# Editing a helical minibinder against a Corynebacterium mobilisation domain

A tryptophan sits in a loop at the edge of this binding site, beside helices lined with leucines and isoleucines and bordered by charged residues. It belongs to our target, a bacterial mobilisation domain-containing protein from Corynebacterium, whose sequence here may be a single domain. Every structure and outcome below comes from computation and has not been checked by experiment.

Target: MQLEGPVKKRLTLRLDSEQWNVVSEVAKRVNLTPAEVMRGAIHTLSDRLPRGWSERINDPPESFQNDVRRLWKEINQIGVNINQLTRLAHRSNDAELKEIMSQTEAALRGLRREVTAVVNHHC

Starting binder: SEEEAEEALEYLAELTAQLQRILAALEKRIKPSKRLKAAEDDDDDEEEENEEILERLKGMIAQLEEIAFILFFFNVFFAASSN

Computed backbone of the complex, before any changes:
């Protein structure tokens, strides 16, 4: 008696400790299973998606969306703390510190712009 | 989208570097000048406020490094989704 093959195929891999640490750390960080991380990595080997996959990728898992929202919150908190540092810089009237704060504000503006674009594309 | 994430990573690295420079500058100013002076109540309050600011700055640097790690994985994920 022949059985139809499953829709999915099984692949068993052995990873060394360094490889396992990378997969496990990424999985924990983005709230995915190690298998989901490996599937994402395999996906990067192909420039062309199978039919039906584009909808899933353009709508990433909710845990991913929560990490993006957390990035937003953390960036805004950093901006609040930078405002406090700006007050300190003005109190000291130090030209070097004022220049560093100006470069810091420019970097923060760029970061907020690029993260906003990422959020708007995926949320 | 992967271009946007890559530029965000570049801004994250720059912001982290600038915060480290601020930390070094503040540590130079606070430590030498504050050690030599006997503290009044106002001096104690300012020294405690400065210590809190330094700790907060160290926390922001750690937060930026964590954000960079998450965004790096995000960039890998969305590079796979590019047409």
């Amino acid at each position: 008696m022949q059985l139809e093959g499953p829709v999915k195929k099984r692949l068993t891999l052995r990873l060394d400790s360094e490889q396992w640490n990378v997969v496990s750390e990424v999985a924990k960080r983005v709230n995915l299973t190690p298998a989901e991380v490996m599937r994402g990595a395999i996906h990067t080997l192909s420039d062309r998606l199978p039919r039906g996959w584009s909808e899933r990728i353009n709508d990433p898992p909710e845990s991913f969306q929560n990490d993006v929202r957390r990035l937003w919150k953390e960036i805004n908190q950093i901006g609040v703390n930078i405002n406090q540092l700006t007050r300190l810089a003005h109190r000291s009237n130090d030209a070097e510190l004022k220049e560093i704060m100006s470069q810091t504000e420019a970097a923060l503006r760029g970061l907020r712009r690029e993260v906003t674009a990422v959020v708007n594309h995926h949320c | 989208s992967e271009e946007e994430a890559e530029e965000a990573l570049e801004y994250l690295a720059e912001l982290t570097a600038q915060l480290q420079r601020i930390l070094a500058a503040l540590e130079k100013r606070i430590k030498p000048s504050k050690r030599l002076k006997a503290a009044e109540d106002d001096d104690d309050d300012e020294e405690e406020e400065n210590e809190e600011i330094l700790e907060r700055l160290k926390g922001m640097i750690a937060q930026l490094e964590e954000i960079a790690f998450i965004l790096f994985f995000f960039n890998v994920f969305f590079a796979a989704s590019s047409n």

The 83-residue minibinder meets the target with two helices. Its first helix follows the target from about D94 to H121, while its second lies mainly against F64 to L88. Each variant edits the binder and is compared with the parent, the best design so far.

## I to K at position 53, F to L at position 69

Both sites lie in the binder's second helix. I53 rests against target L88, while F69 has no consistent partner on the target.

The variant ranks worse and cannot be placed reliably. A charged lysine probably suits a leucine surface poorly, though either edit could be responsible.

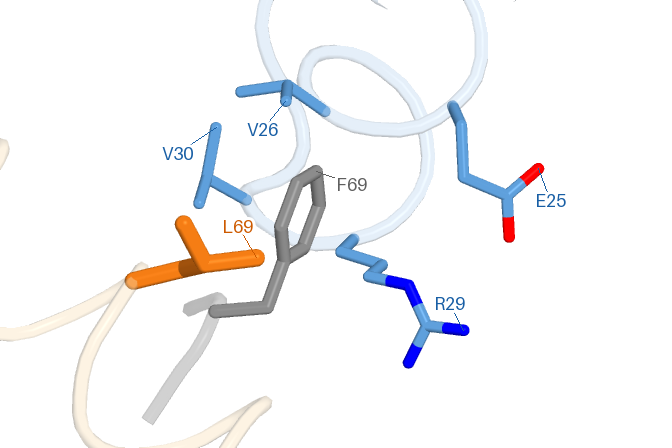
F to L at position 69 near target E25, V26, R29 and V30, with the old side chain gray, the new one orange and target residues blue. In every panel, a dashed line is a polar contact in that particular model; some don't hold up in repeat predictions, and the text doesn't count them.

## E to Y at position 7, L to F at position 26

In the first helix, E7 lies against target E114, putting two negative charges together. L26 touches target L88.

This pair is predicted to be beneficial and becomes the parent. Y7 stays against E114 without the charge, and F26 meets target L97. Binder L57, I67 and F77 also pick up target L85, I75 and W53, respectively. Less repulsion and a larger hydrophobic side chain are both plausible contributors.

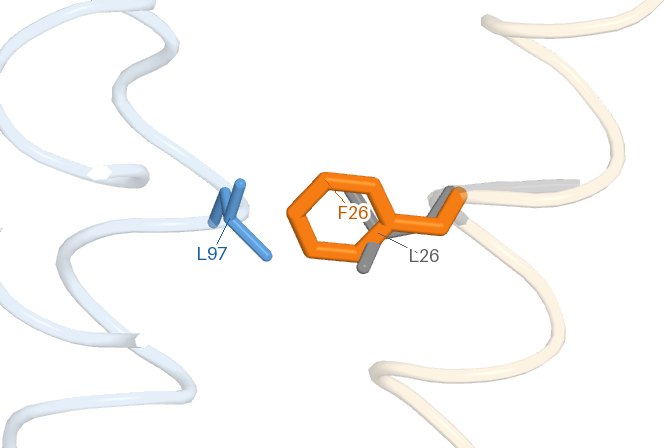
L to F at position 26 beside target L97, with the old binder overlaid on the new pose.

## A to V at position 8

The small A8, in the first helix, sits against target E114.

Valine comes out behind in the prediction, with no dependable pose. Its branched side chain may crowd a close approach between helices, and it also favors helix formation less than alanine does.

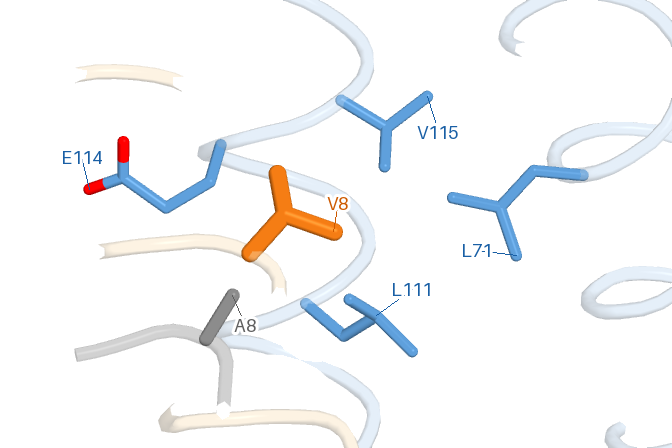
A to V at position 8 among target L71, L111, E114 and V115.

## E to L at position 4, R to M at position 21

Near the binder's N-terminus, E4 touches target A117. Farther along, R21 lies on target I100 and hydrogen-bonds to Q103.

The result is a poorer predicted binder whose placement is uncertain. Both edits replace a charged side chain with a hydrophobic one, and this variant cannot separate their effects.

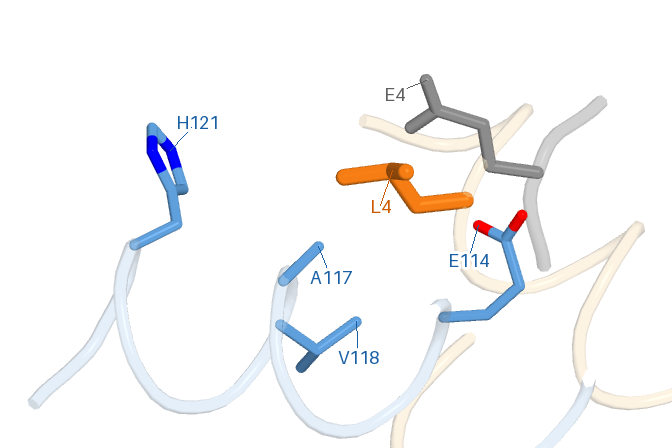
E to L at position 4 near target E114, A117, V118 and H121.

## A to R at position 8

This edit puts a long, positive side chain in place of the alanine that touches target E114.

It is computed to be unfavorable, and no convincing complex emerges. Although arginine could in principle pair with the glutamate, its result matches valine's. The simplest inference is that position 8 has little spare room.

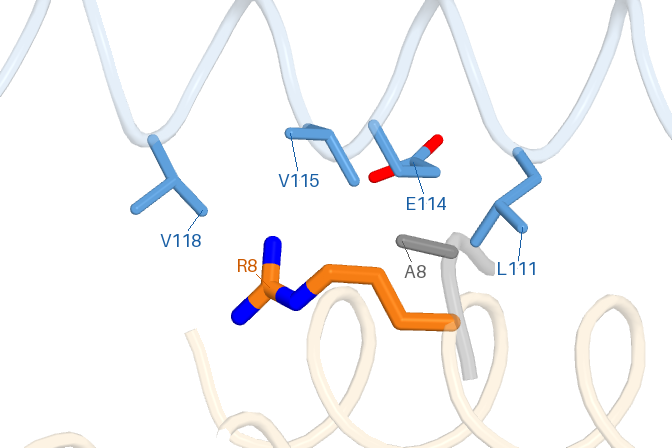
A to R at position 8 among target L111, E114, V115 and V118.

## L to V at position 9, A to V at position 68

L9, in the first helix, contacts the target's R29 and V30. A68, in the second, only grazes that same V30.

The variant ranks worse and lacks a trustworthy pose. Shortening one side chain while enlarging the other may spoil the fit, and two added valines could weaken the helices.

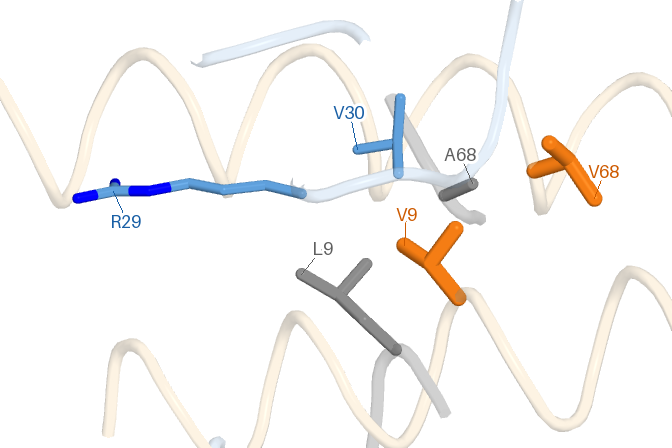
L to V at position 9 and A to V at position 68 beside target R29 and V30.

## L to M at position 12, F to L at position 77

L12 meets target L111, and F77, toward the end of the second helix, leans on target W53.

Together the edits are predicted to be deleterious. M12 keeps L111, and L77 touches W53 and I57. The binder shifts, gaining contacts with target E74, V115 and V30, while its Q18 stops lying against Q103 and its I22 leaves L97. Those first-helix losses may outweigh the gains.

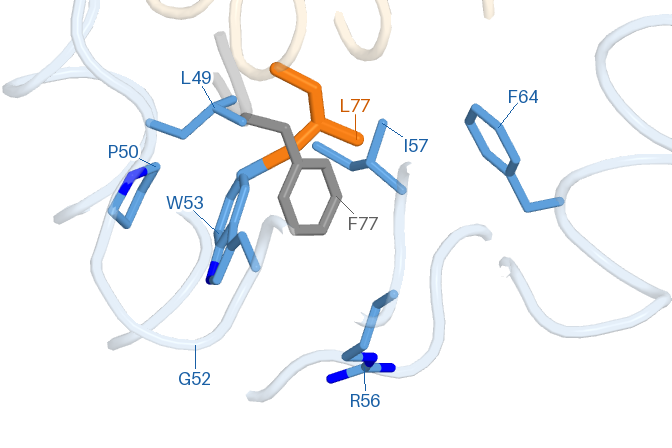
F to L at position 77 near target W53, I57 and F64.

## R to M at position 21, L to V at position 57

R21 touches target I100 and hydrogen-bonds to Q103. L57, in the second helix, touches target L85.

The prediction is neutral, so the parent stays. M21 keeps I100 without the hydrogen bond, V57 still reaches L85, and binder F77 loses target W53. That hydrogen bond appears dispensable, which casts suspicion on the position 4 edit that accompanied M21 earlier.

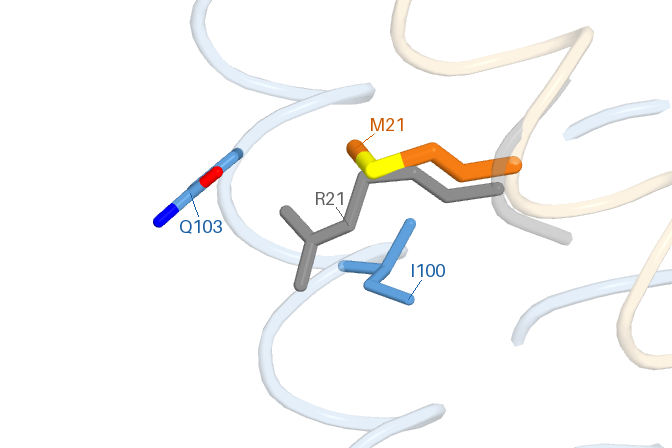
R to M at position 21 beside target I100 and Q103.

## A to R at position 5, Y to W at position 11

A5 just brushes target V118. Y11, also in the first helix, covers target G110, L111 and E114 and hydrogen-bonds to R113.

This variant comes out behind in the prediction, without a well-defined pose. Tryptophan is bulkier and lacks tyrosine's hydroxyl, while arginine brings charge near a valine. Either could be the problem.

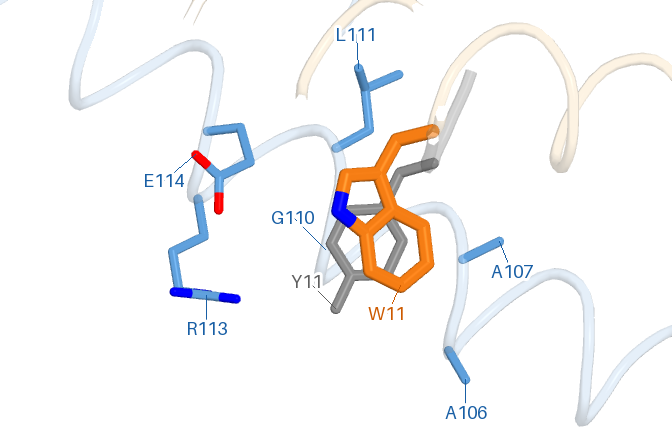
Y to W at position 11 near target G110, L111, R113 and E114.

## R to K at position 29

The binder's R29, late in the first helix, forms a salt bridge with target D94.

Lysine ranks about level with the parent and is not kept. It preserves the bridge, so either positive side chain seems to serve. Elsewhere, binder L71 gains the target's own L71, and binder F77 leaves W53.

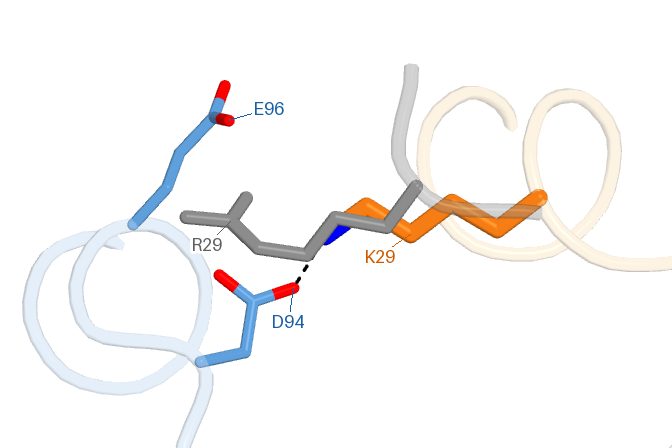
R to K at position 29 beside target D94 and E96.

## E to Q at position 4

E4 lies against target A117, and glutamine keeps its shape while removing its charge.

The edit is computed to be unfavorable. Q4 still touches A117, but the pose moves: binder I22 gains target T104, and binder R29 loses its bridge to D94. Since the leucine variant also ranks worse, the charge may help position the helix, although the local contact does not show how.

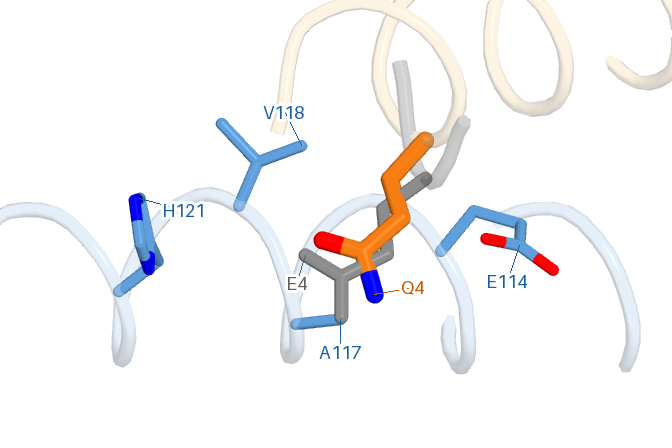
E to Q at position 4 near target E114, A117, V118 and H121.

## F to Y at position 77

This edit adds a hydroxyl to the ring that rests on target W53.

It is predicted to be neutral, and the parent is unchanged. Y77 lies against target F64 instead. This is another variant that gives up the tryptophan contact at no apparent cost.

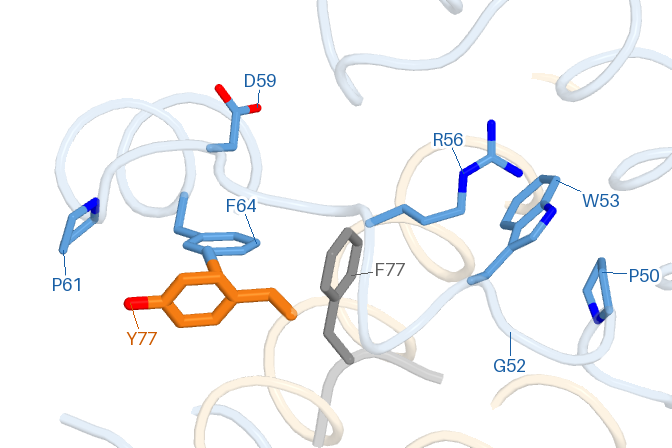
F to Y at position 77 near target W53, P61 and F64.

## M to I at position 60, N to H at position 75

M60 extends from the second helix to target N81, I82 and L85. N75 makes no lasting contact with the target.

The pair gives a poorer predicted binder with no reliable placement. Shorter, branched isoleucine may not reach where flexible methionine does, though the histidine cannot be ruled out.

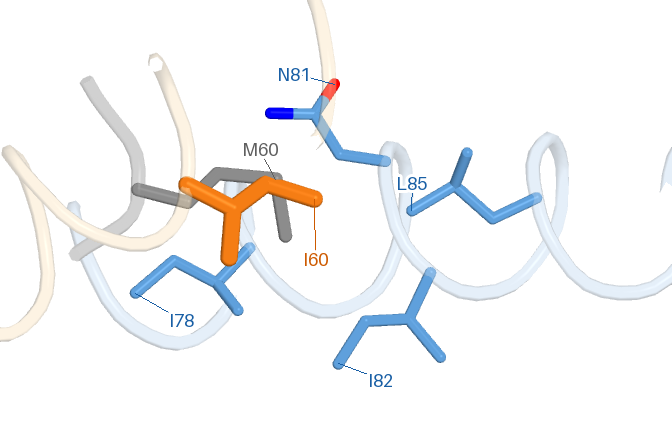
M to I at position 60 among target I78, N81, I82 and L85.

## I to F at position 67, F to A at position 77

In the second helix, I67 touches target L71, E74 and I75, while F77 touches target W53.

The variant ranks far better and becomes the parent. In a shifted pose, F67 spans L71, E74 and I78, and A77 sits against target P61 and F64. Binder E4 gains target H121, I22 gains T104, and Q63 hydrogen-bonds to E74. Binder E66 no longer sits near the like-charged E74, though M60 loses L85.

More bulk in the middle and less at the end may let the helix settle more snugly. Neither edit is tested alone, so the credit belongs to the pair.

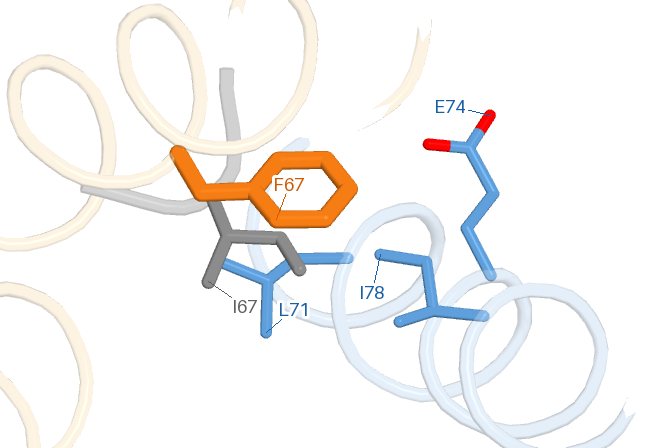
I to F at position 67 against target L71, E74 and I78, with the old binder overlaid on the new pose.

## R to F at position 29, Q to F at position 63

Binder R29 pairs with target D94. Q63, in the second helix, hydrogen-bonds to target E74 and touches I78.

These edits come out far behind in the prediction. The pose changes, with F29 on target S92 and F63 on L71 and E74. Binder F72 gains target T44, but F67 loses E74 and I78, and F69 loses L49. Neither new ring can keep its predecessor's polar interaction, and F63 may compete with F67 for space.

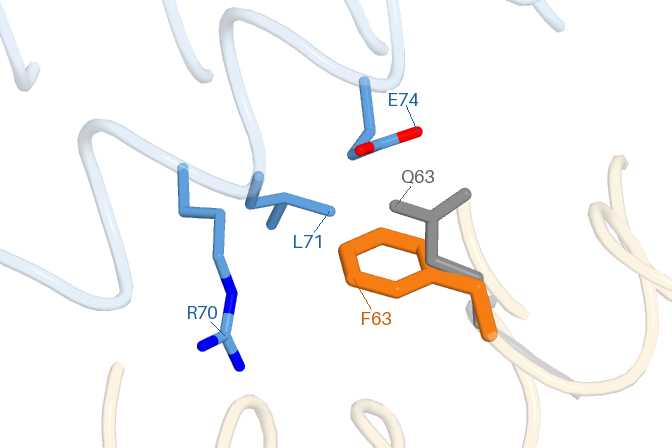
Q to F at position 63 near target R70, L71 and E74, with the old binder overlaid on the new pose.

## A to L at position 5

A5, early in the first helix, makes only glancing contact with target V118.

Leucine is computed to make little difference and is not carried forward. It does settle against V118, but the binder shifts, taking its F67 off target I78 and its F69 off L49. The gain and losses may cancel.

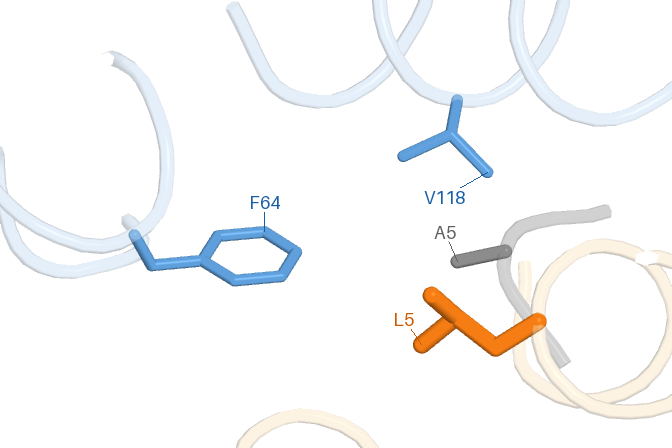
A to L at position 5 beside target F64 and V118.

## F to E at position 69, N to W at position 83

In this parent, F69 rests on target L45, L49 and P50. N83, in the binder's terminal loop, has no regular partner.

The combination is predicted to be deleterious. E69 only skims target R48 and P50, and W83 skims Q19. Binder I22, F67 and S81 lose target T104, I78 and P61, respectively. Replacing a ring with a charge on a hydrophobic patch is the likelier cause, though it is not isolated.

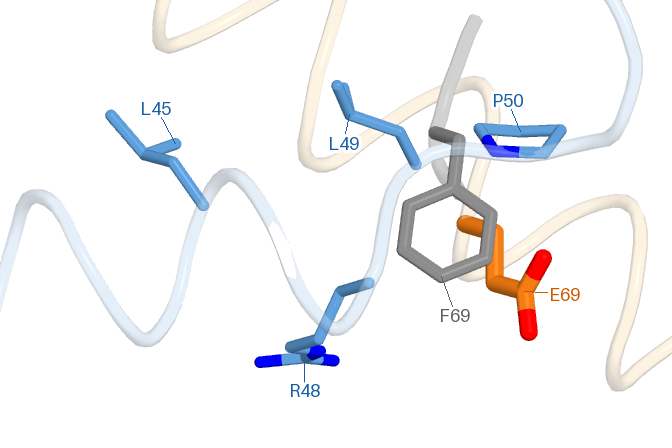
F to E at position 69 near target L45, R48, L49 and P50.

## A to Y at position 25

A25, in the first helix, scarcely reaches target L97.

Tyrosine gives a better predicted binder and is kept. Y25 lies across target D94, E96 and L97 and hydrogen-bonds to D94. Binder R21 and E49 gain salt bridges with target E99 and R91, while binder I53 leaves L88 and Q63 leaves E74 and I78. A ring with a polar tip probably suits this boundary between hydrophobic and acidic surface.

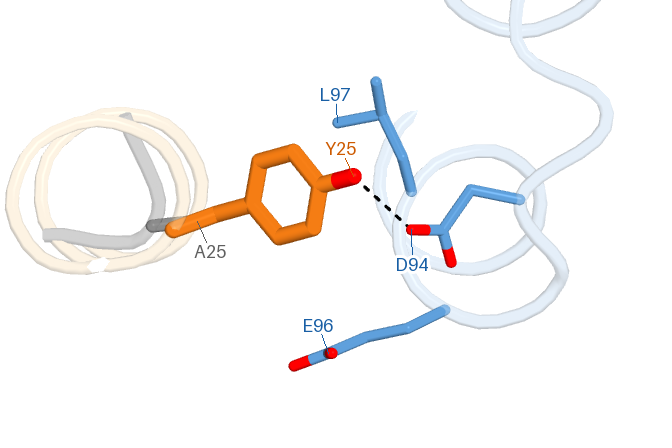
A to Y at position 25 against target D94, E96 and L97.

## What this target wants

That last variant is the best overall. It ranks far better than the start and has a confidently predicted interface, carrying Y7, Y25, F26, F67 and A77.

Final binder: SEEEAEYALEYLAELTAQLQRILAYFEKRIKPSKRLKAAEDDDDDEEEENEEILERLKGMIAQLEEFAFILFFFNVAFAASSN

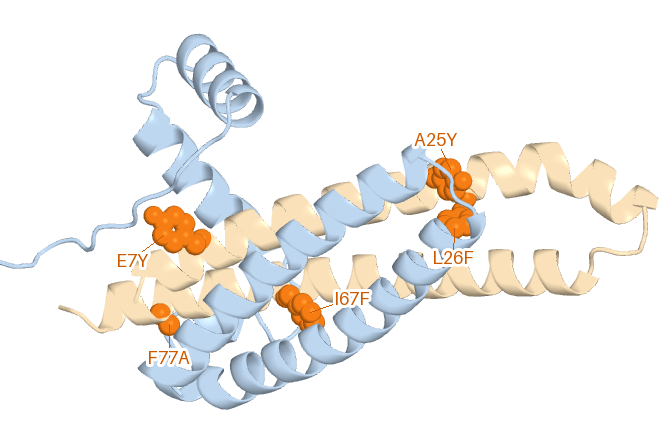
The final complex, with the target pale blue, the binder pale orange and side chains that differ from the start as orange spheres.

Along the first helix, the predictions favor hydrophobic side chains with polar groups at the margins. Binder L12, L15, I22 and F26 cover target L111, L108, I100 and L97, while Y11 and Q18 hydrogen-bond to target R113 and Q103. The clearest single gain is tyrosine at position 25, beside target D94. Neutral tyrosine is also favored over glutamate at position 7, facing target E114, when paired with F26.

Along the second helix, the modelled interface relies on binder M60 and L64 against target I78, F67 against L71, and the rings at 69, 73, 74 and 78 around target L45, W53, F64 and H122. The largest gain pairs phenylalanine at 67 with alanine at 77. Binder E49 and E66 supply negative partners for target R91 and R70.

The predictions argue against enlarging binder A8 or removing the charge from E4. With less certainty, because the edits come in pairs, they also discourage charges at 53 and 69, isoleucine at 60, and phenylalanines at 29 and 63 together. They favor added bulk where it fills a gap without displacing the contacts already made.